The binder covers a surface of peptidoglycan-N-acetylglucosamine deacetylase from Eubacteriales that is built mostly from loops, with a few helical residues, and that mixes aromatic side chains with charged ones. The binder is a helical miniprotein of 79 residues.

Target sequence: MNSALLTIDDFSSKNTPEIVDYLNEKGIKAIFFATGQNVEQYYEEALYAVKNGMVVGNHSYSHPAFSTLSVEECIREMEKCENILAQLYQDAGMERTVKPFRFPYGDKGGGNRQALQKYLRESGFHKVDDTQIAYPWWKENNLDTDIDTFWTFDFEEYKIRPDSDFTRESVWEKMHDADPKVGAALFGENNRHILLLHAHDETEEMLPEYYKVFIEHLLEKGLTFEEPGFL

Starting binder sequence: SETLLEAMVKNPKGVVISLVLMSDQGDPKGEEQVDELIDLVGDAYEADPGDEDIANMYERLLDAKEMIEDIAEERKSRR

Structure prediction before any mutation:
Amino acid sequence: MNSALLTIDDFSSKNTPEIVDYLNEKGIKAIFFATGQNVEQYYEEALYAVKNGMVVGNHSYSHPAFSTLSVEECIREMEKCENILAQLYQDAGMERTVKPFRFPYGDKGGGNRQALQKYLRESGFHKVDDTQIAYPWWKENNLDTDIDTFWTFDFEEYKIRPDSDFTRESVWEKMHDADPKVGAALFGENNRHILLLHAHDETEEMLPEYYKVFIEHLLEKGLTFEEPGFL
Amino acid sequence: SETLLEAMVKNPKGVVISLVLMSDQGDPKGEEQVDELIDLVGDAYEADPGDEDIANMYERLLDAKEMIEDIAEERKSRR
């Protein structure tokens, strides 16, 4: 059976409470990766998610490509977001037990990659449990040893915009691609995934309730959602 | 000790995945190495377009290049 951890980037957003309600209705526990800027802008929505049992991790403060920054600038981005998340959990009255991190764009800092991984490890960031991901390229690219959370499948639904030729049908074709050029085929016999969606009001405007469309199709195809594990 | 071309011949899909992942992760060598392979495999394809293995490798490299270009364009659009 295919199984997945659901992760959702660019938390929080205006549509975040509706996403949270839907996930709780389906019994799906996900990790949201937050930018500090978005949490500041949609703070009540972020509070709602934490109070309702969602795991919220760090996605930097302003979502820069880390390869364009010095190590010191990257660390400031991560720490500013951590401070905001600490306050968020305190205001929610919830204990923060895990500190997962995802690099904006998946950009691990280019030549600074090793320094940033050292910082993540020494600062107590938690690696998401990826031990059941069996794709050779996961280990070949050190994704299994890096502290940050990468993904096996990106819906890329954030590309659905008024001035784009990327549509719902583009996402649908990607979901059904049995031999993708990169990443993982969703449907097989015993695939384990880390799935990437995004909490974007702009996508909601173009495709209302997009997360329901995609998640319900996965459930119909027999994919199960696993609770987040940490190493 | 294995050359890029030798690795590509041995495992085309795995090499392409790794080079696109390098670009995703902000390493400019991903695009540089795809471009190198396109030149080498493209010359081989022009010399023997009926070779199915060469054609498959070339197609994968062109797809990888398009993906890398898409990654770069997306990051310009978001800032």
């Amino acid at each position: 059976m295919n199984s997945a951890l659901l992760t959702i980037d660019d938390f929080s957003s205006k549509n975040t409470p509706e996403i949270v309600d839907y996930l709780n209705e389906k019994g799906i526990k996900a990790i949201f990766f937050a930018t500090g800027q978005n949490v500041e802008q949609y703070y009540e929505e972020a509070l709602y998610a934490v109070k309702n049992g969602m795991v919220v991790g760090n996605h930097s403060y302003s979502h820069p490509a880390f390869s364009t920054l010095s190590v010191e600038e990257c660390i400031r981005e991560m720490e500013k977001c951590e401070n905001i998340l600490a306050q968020l959990y305190q205001d929610a009255g919830m204990e923060r037990t895990v500190k997962p991190f995802r690099f904006p764009y998946g950009d691990k800092g280019g030549g600074n990659r090793q320094a940033l991984q050292k910082y993540l490890r020494e600062s107590g960031f938690h690696k998401v449990d990826d031990t059941q991901i069996a794709y050779p390229w996961w280990k070949e690219n050190n994704l299994d040893t890096d502290i940050d959370t990468f993904w096996t499948f990106d819906f890329e639904e954030y590309k659905i915009r008024p001035d784009s030729d990327f549509t719902r049908e583009s996402v649908w074709e990607k979901m059904h691609d049995a031999d993708p050029k990169v990443g993982a085929a969703l449907f097989g016999e015993n695939n384990r995934h880390i799935l990437l969606l995004h909490a974007h009001d702009e996508t909601e405007e173009m495709l209302p309730e997009y997360y329901k469309v995609f998640i319900e199709h996965l459930l119909e195809k027999g994919l199960t959602f696993e609770e987040p594990g940490f190493l | 000790s294995e050359t890029l071309l030798e690795a590509m011949v041995k495992n085309p899909k795995g090499v392409v995945i790794s080079l696109v992942l390098m670009s995703d992760q902000g390493d400019p060598k991903g695009e540089e190495q795809v471009d190198e392979l396109i030149d080498l495999v493209g010359d081989a394809y022009e010399a023997d377009p009926g070779d199915e293995d060469i054609a498959n490798m070339y197609e994968r490299l062109l797809d990888a290049k398009e993906m890398i270009e898409d990654i770069a364009e997306e990051r310009k659009s978001r800032r």

The structures and binding effects described here, however believable, are all computed rather than measured.

At the start, the binder's helix 2 lays Ile17, Val20 and Leu21 against a patch formed by the target's Trp137, Asn141, Phe150 and Val182. Helix 4 runs from the target's Lys181 past Tyr158 to Tyr105, followed by a short tail. Every change below is to the binder and is judged against the current lead, initially this starting sequence.

Gly26 to His ranks far worse. The glycine sits in the loop after helix 2, just grazing the target's Ser67, Asp107 and Gly110, and with histidine there the complex cannot be modelled reliably. Perhaps the ring has no room, or the turn needs a backbone shape that glycine adopts more easily. Gly26 stays.

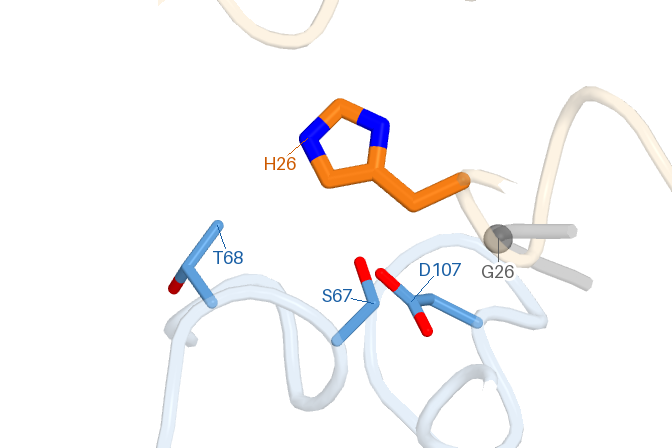
Binder Gly26 to His, with the old residue in gray, the new side chain in orange, and the target's Ser67, Thr68 and Asp107 in blue. In every panel, a dashed line is a polar contact in that particular model; a bond that most other predictions lack is treated as absent in the text.

Arg78 to Lys leaves predicted affinity about where it was. In the tail, arginine forms a salt bridge with the target's Asp10 and leans on Tyr105, whereas lysine hydrogen bonds to the backbone of the target's Ser62. Neither arrangement seems to be preferred, and arginine is retained.

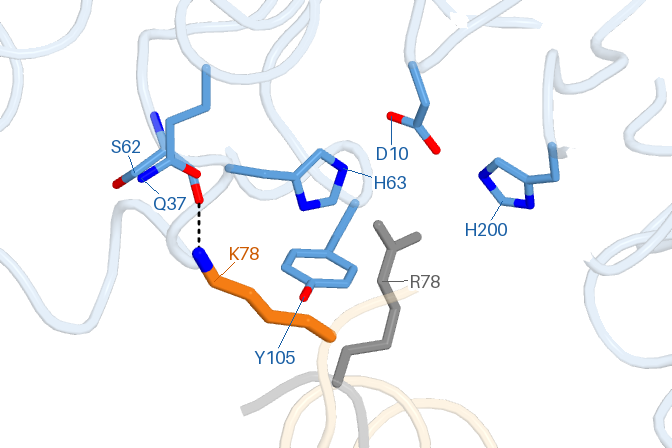
Arg78 to Lys, near the target's Asp10, Ser62, His63 and Tyr105.

Arg75 to Lys is predicted to boost binding. This helix 4 arginine pairs with the target's Asp107, rests on Tyr105 and hydrogen bonds to that tyrosine's backbone. Lysine gives up the hydrogen bond but keeps the salt bridge, and it lies against the target's Ala65 and Asp107 as well as Tyr105. Elsewhere, binder Arg60 gains a salt bridge to the target's Asp179. The slimmer lysine probably fits this spot more snugly while supplying the same charge. This design becomes the current lead.

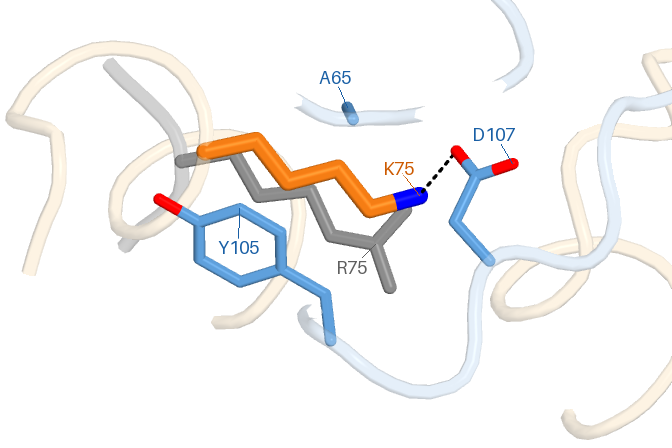
Arg75 to Lys, with the target's Ala65, Tyr105 and Asp107.

With Lys75 to Val, predicted affinity falls sharply. Valine still touches the target's Tyr105, but it loses Ala65 and the salt bridge to Asp107, and the binder shifts on the surface. A short, branched hydrophobe apparently cannot stand in for a long chain with a positive tip, so Lys75 remains.

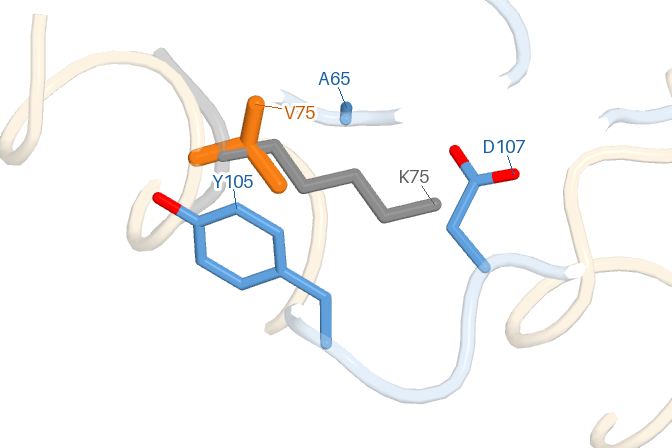
Lys75 to Val, beside the target's Ala65, Tyr105 and Asp107.

Glu74 to Gln ranks about level with the current lead. Both side chains hydrogen bond from helix 4 to the target's Tyr158, though glutamine loses the packing against it. Salt bridges also appear from binder Asp70 to target Lys159 and from binder Arg79 to target Asp10. The charge at 74 looks dispensable, or its loss is offset, and the change is not kept.

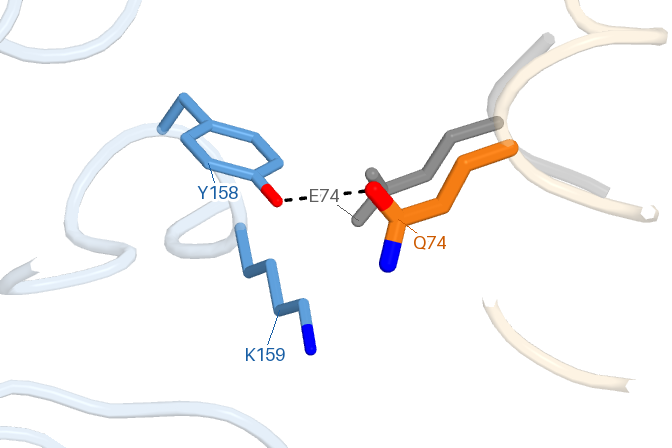
Glu74 to Gln, with the target's Tyr158 and Lys159.

Arg60 to His is predicted to have little effect on binding. Histidine at this helix 4 position loses the salt bridge to the target's Asp179 and finds no stable partner, while binder Arg78 pairs with the target's Asp10. An exposed ion pair often contributes little because water solvates both charges well, which may be the case here. The current lead is unchanged.

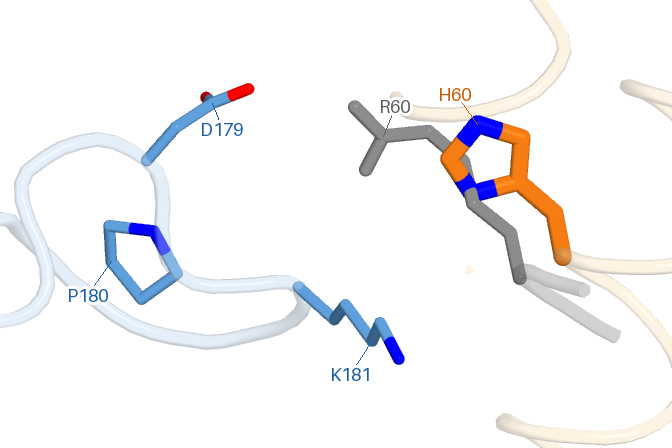
Arg60 to His, near the target's Asp179, Pro180 and Lys181.

The design with Asp63 to Gln is expected to bind about as well as the current lead. Either side chain sits against the target's Lys181 from helix 4, suggesting that this contact does not depend on a negative charge. Asp63 stays.

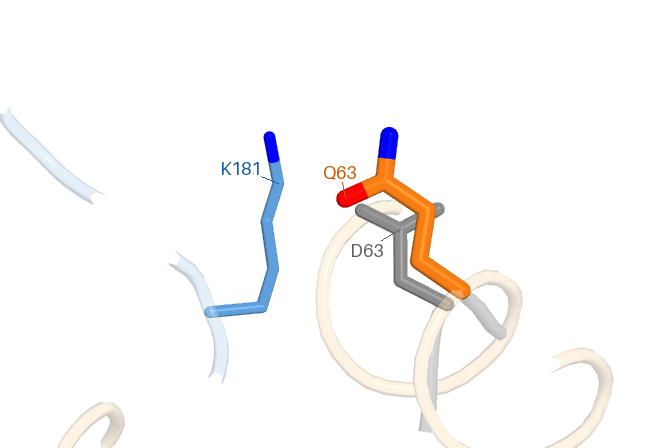
Asp63 to Gln, next to the target's Lys181.

Lys75 to Glu is predicted to diminish binding greatly. Lysine lies along the target's Ala65 and Tyr105 and pairs with Asp107, but the glutamate design has no trustworthy placement on the target. The likely cause is that one carboxylate would face another. Together with the arginine and valine results, this points to a need for positive charge at 75, and lysine is kept.

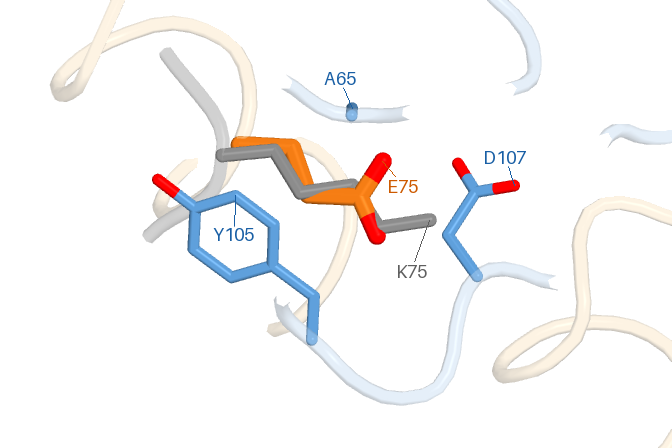
Lys75 to Glu, with the target's Ala65, Tyr105 and Asp107.

With Gln25 to Ala, predicted affinity rises. Glutamine, at the end of helix 2, hydrogen bonds to the target's Arg113 and both touches Lys108 and bonds to it, main chain to main chain. Alanine loses Arg113 but keeps the Lys108 contacts, and its backbone hydrogen bonding now extends to the target's Gly109 and Gly110. The smaller side chain seems to let the helix end settle against this loop. Ala25 joins Lys75 in the current lead.

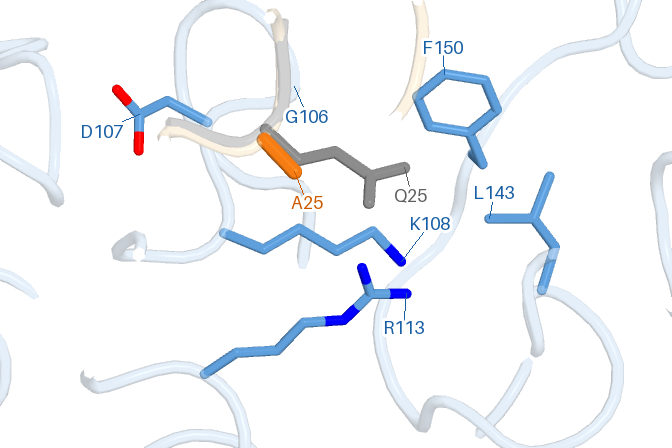
Gln25 to Ala, among the target's Asp107, Lys108, Arg113 and Phe150.

Arg60 to Lys makes no real difference to the ranking. Despite keeping the charge, lysine does not hold the salt bridge to the target's Asp179 or any other lasting contact, and binder Arg78 comes away from the target's His63. Neither loss appears to matter much, and the change is set aside.

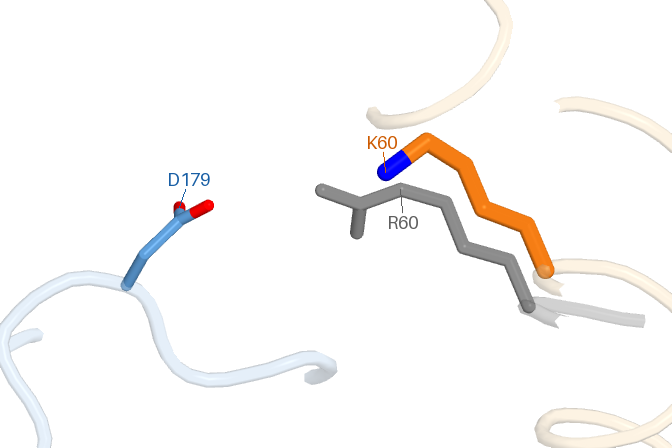
Arg60 to Lys, with the target's Asp179.

Ala25 to Asn gives a design expected to be a weaker binder. Asparagine shows the same backbone hydrogen bonds to the target's Lys108, Gly109 and Gly110 and the same packing on Lys108, so the contacts do not explain the drop. Since both amides rank below alanine, a larger polar group may be costly to fit or desolvate here. Ala25 stays.

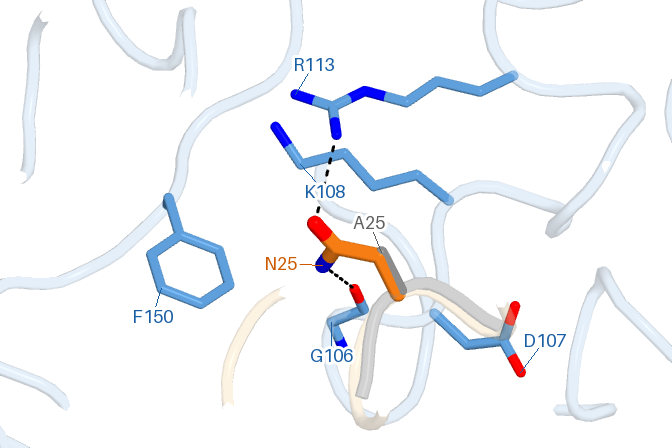
Ala25 to Asn, near the target's Asp107, Lys108, Arg113 and Phe150.

Arg60 to Asp holds predicted affinity roughly steady. Reversing the charge trades the salt bridge with the target's Asp179 for one with nearby Lys181. This loop offers a partner to either sign, with no evident advantage to one, so the current lead keeps arginine.

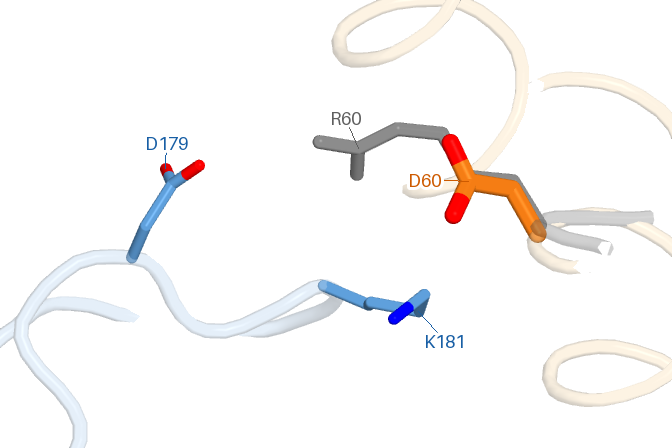
Arg60 to Asp, with the target's Asp179 and Lys181.

Asp24 to Arg ranks better. The helix 2 aspartate only skims the target's Tyr105, Gly106 and Asp107. Arginine hydrogen bonds to the Tyr105 backbone and lies against Gly106, Phe150 and Trp151. Binder Ile17 also gains contact with target Val182, and binder Glu74 with target Tyr105, while binder Arg78 leaves target His63. A long side chain with a flat, cationic end suits aromatic rings and backbone carbonyls, and removing an acid near the target's Asp107 may help too. Arg24 is carried forward with Ala25 and Lys75.

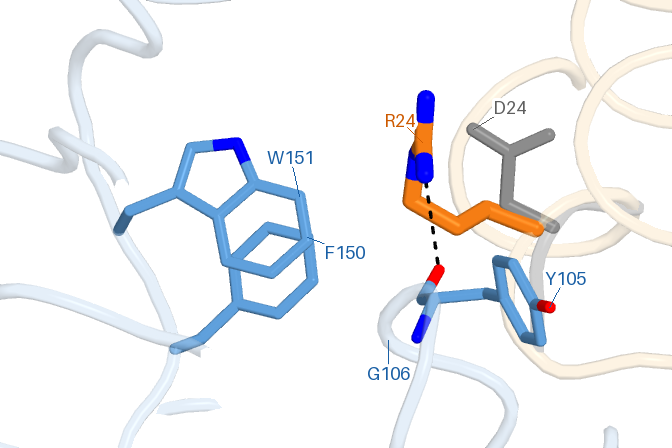
Asp24 to Arg, with the target's Tyr105, Gly106, Phe150 and Trp151.

Ser18 to Arg is predicted neither to boost nor to diminish binding appreciably. Serine hydrogen bonds from helix 2 to the target's Asn141, which arginine merely brushes. That bond seems to be a minor contributor, and the current lead stands.

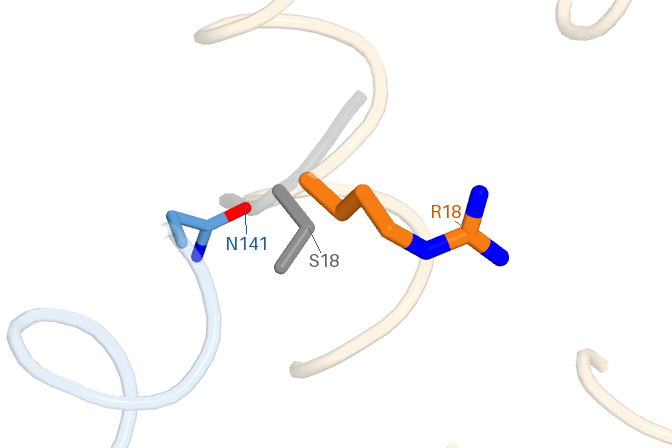
Ser18 to Arg, beside the target's Asn141.

With Glu74 to Met, the ranking hardly moves. Methionine drops the hydrogen bond to the target's Tyr158 but stays in contact with both Tyr105 and Tyr158. Acid, amide and thioether all appear acceptable at this length, and Glu74 is retained.

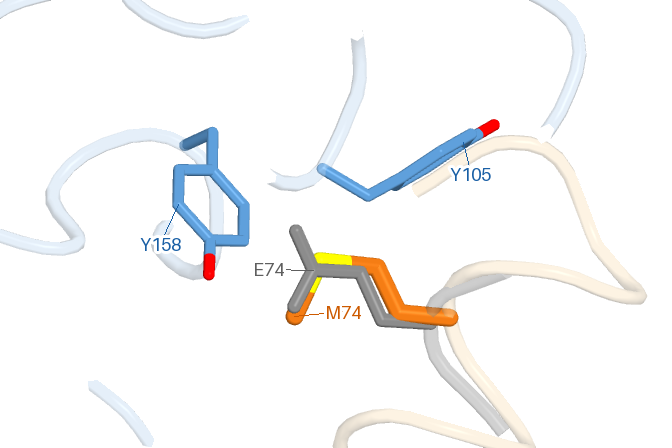
Glu74 to Met, with the target's Tyr105 and Tyr158.

Arg60 to Leu is expected to give a binder of similar strength. In the current lead, arginine has only a glancing contact with the target's Asp179. Leucine instead rests on the target's Lys181, as binder Lys13 now does too. Even a hydrophobe seems to make no difference here, and it is not adopted.

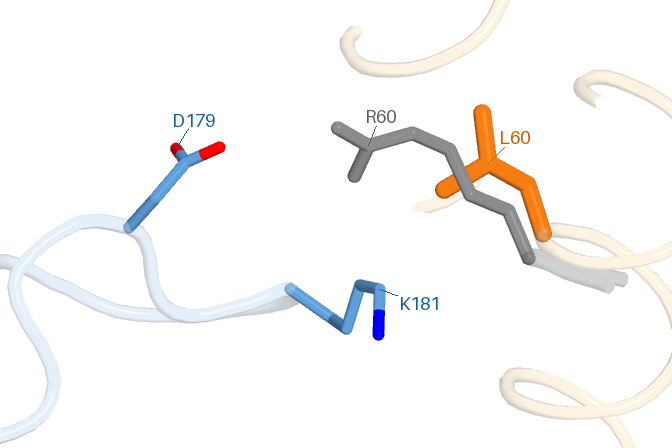
Arg60 to Leu, near the target's Asp179 and Lys181.

Arg78 to Lys, now made on the current lead, again ranks about the same. Both residues hydrogen bond to the target's Tyr105 through their own backbone, which would explain why the side chain matters little. Arg78 stays.

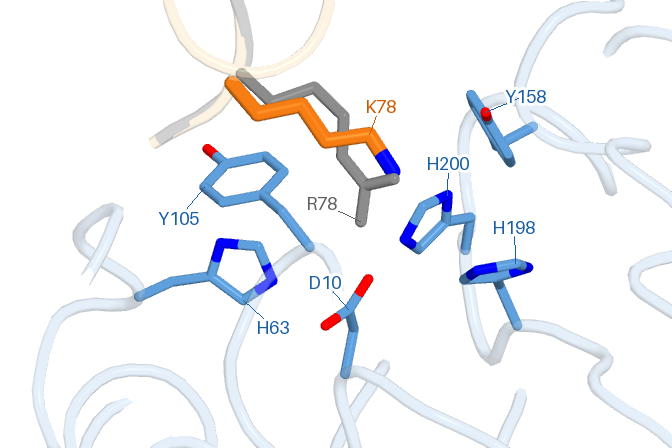
Arg78 to Lys, among the target's Asp10, His63, Tyr105 and Tyr158.

The best design overall combines Asp24 to Arg, Gln25 to Ala and Arg75 to Lys. It ranks far better than the start, and its interface is modelled with confidence.

Final binder sequence: SETLLEAMVKNPKGVVISLVLMSRAGDPKGEEQVDELIDLVGDAYEADPGDEDIANMYERLLDAKEMIEDIAEEKKSRR

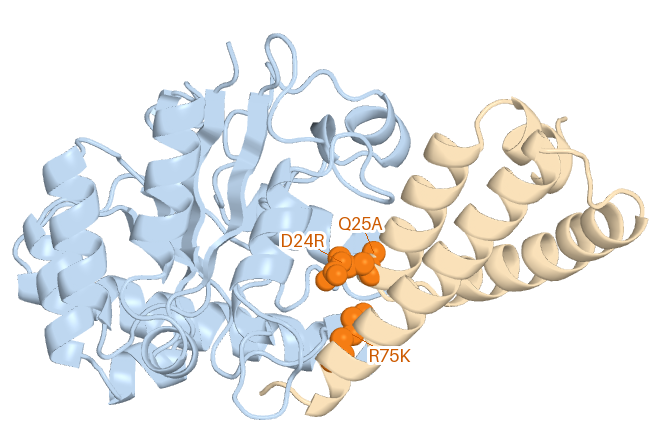
The whole final complex, with the target in pale blue, the binder in pale orange, and the changed side chains Arg24, Ala25 and Lys75 as orange spheres.

The predictions favor a binder that fits closely around the target loop from Tyr105 to Gly110. Binder position 75 needs a long, positive side chain facing the target's Asp107, with lysine ahead of arginine. Position 24 does better with an arginine that reaches the target's Phe150, Trp151 and Tyr105 backbone than with a short acid. At the end of helix 2, small residues are favored: alanine at 25, whose backbone bonds to the loop, and glycine at 26.

Binder Ile17, Val20, Leu21 and Met67 supply hydrophobic packing around the target's Trp137, Phe150 and Val182, and binder Lys13 pairs with target Asp179, although no design varies these residues. Positions 18, 60, 63, 74 and 78 tolerate the changes tried, so rearranging their polar contacts is expected to gain little. The changes to avoid, by these predictions, are an acid or a short hydrophobe at 75, an amide side chain at 25, and a bulky residue such as histidine at 26.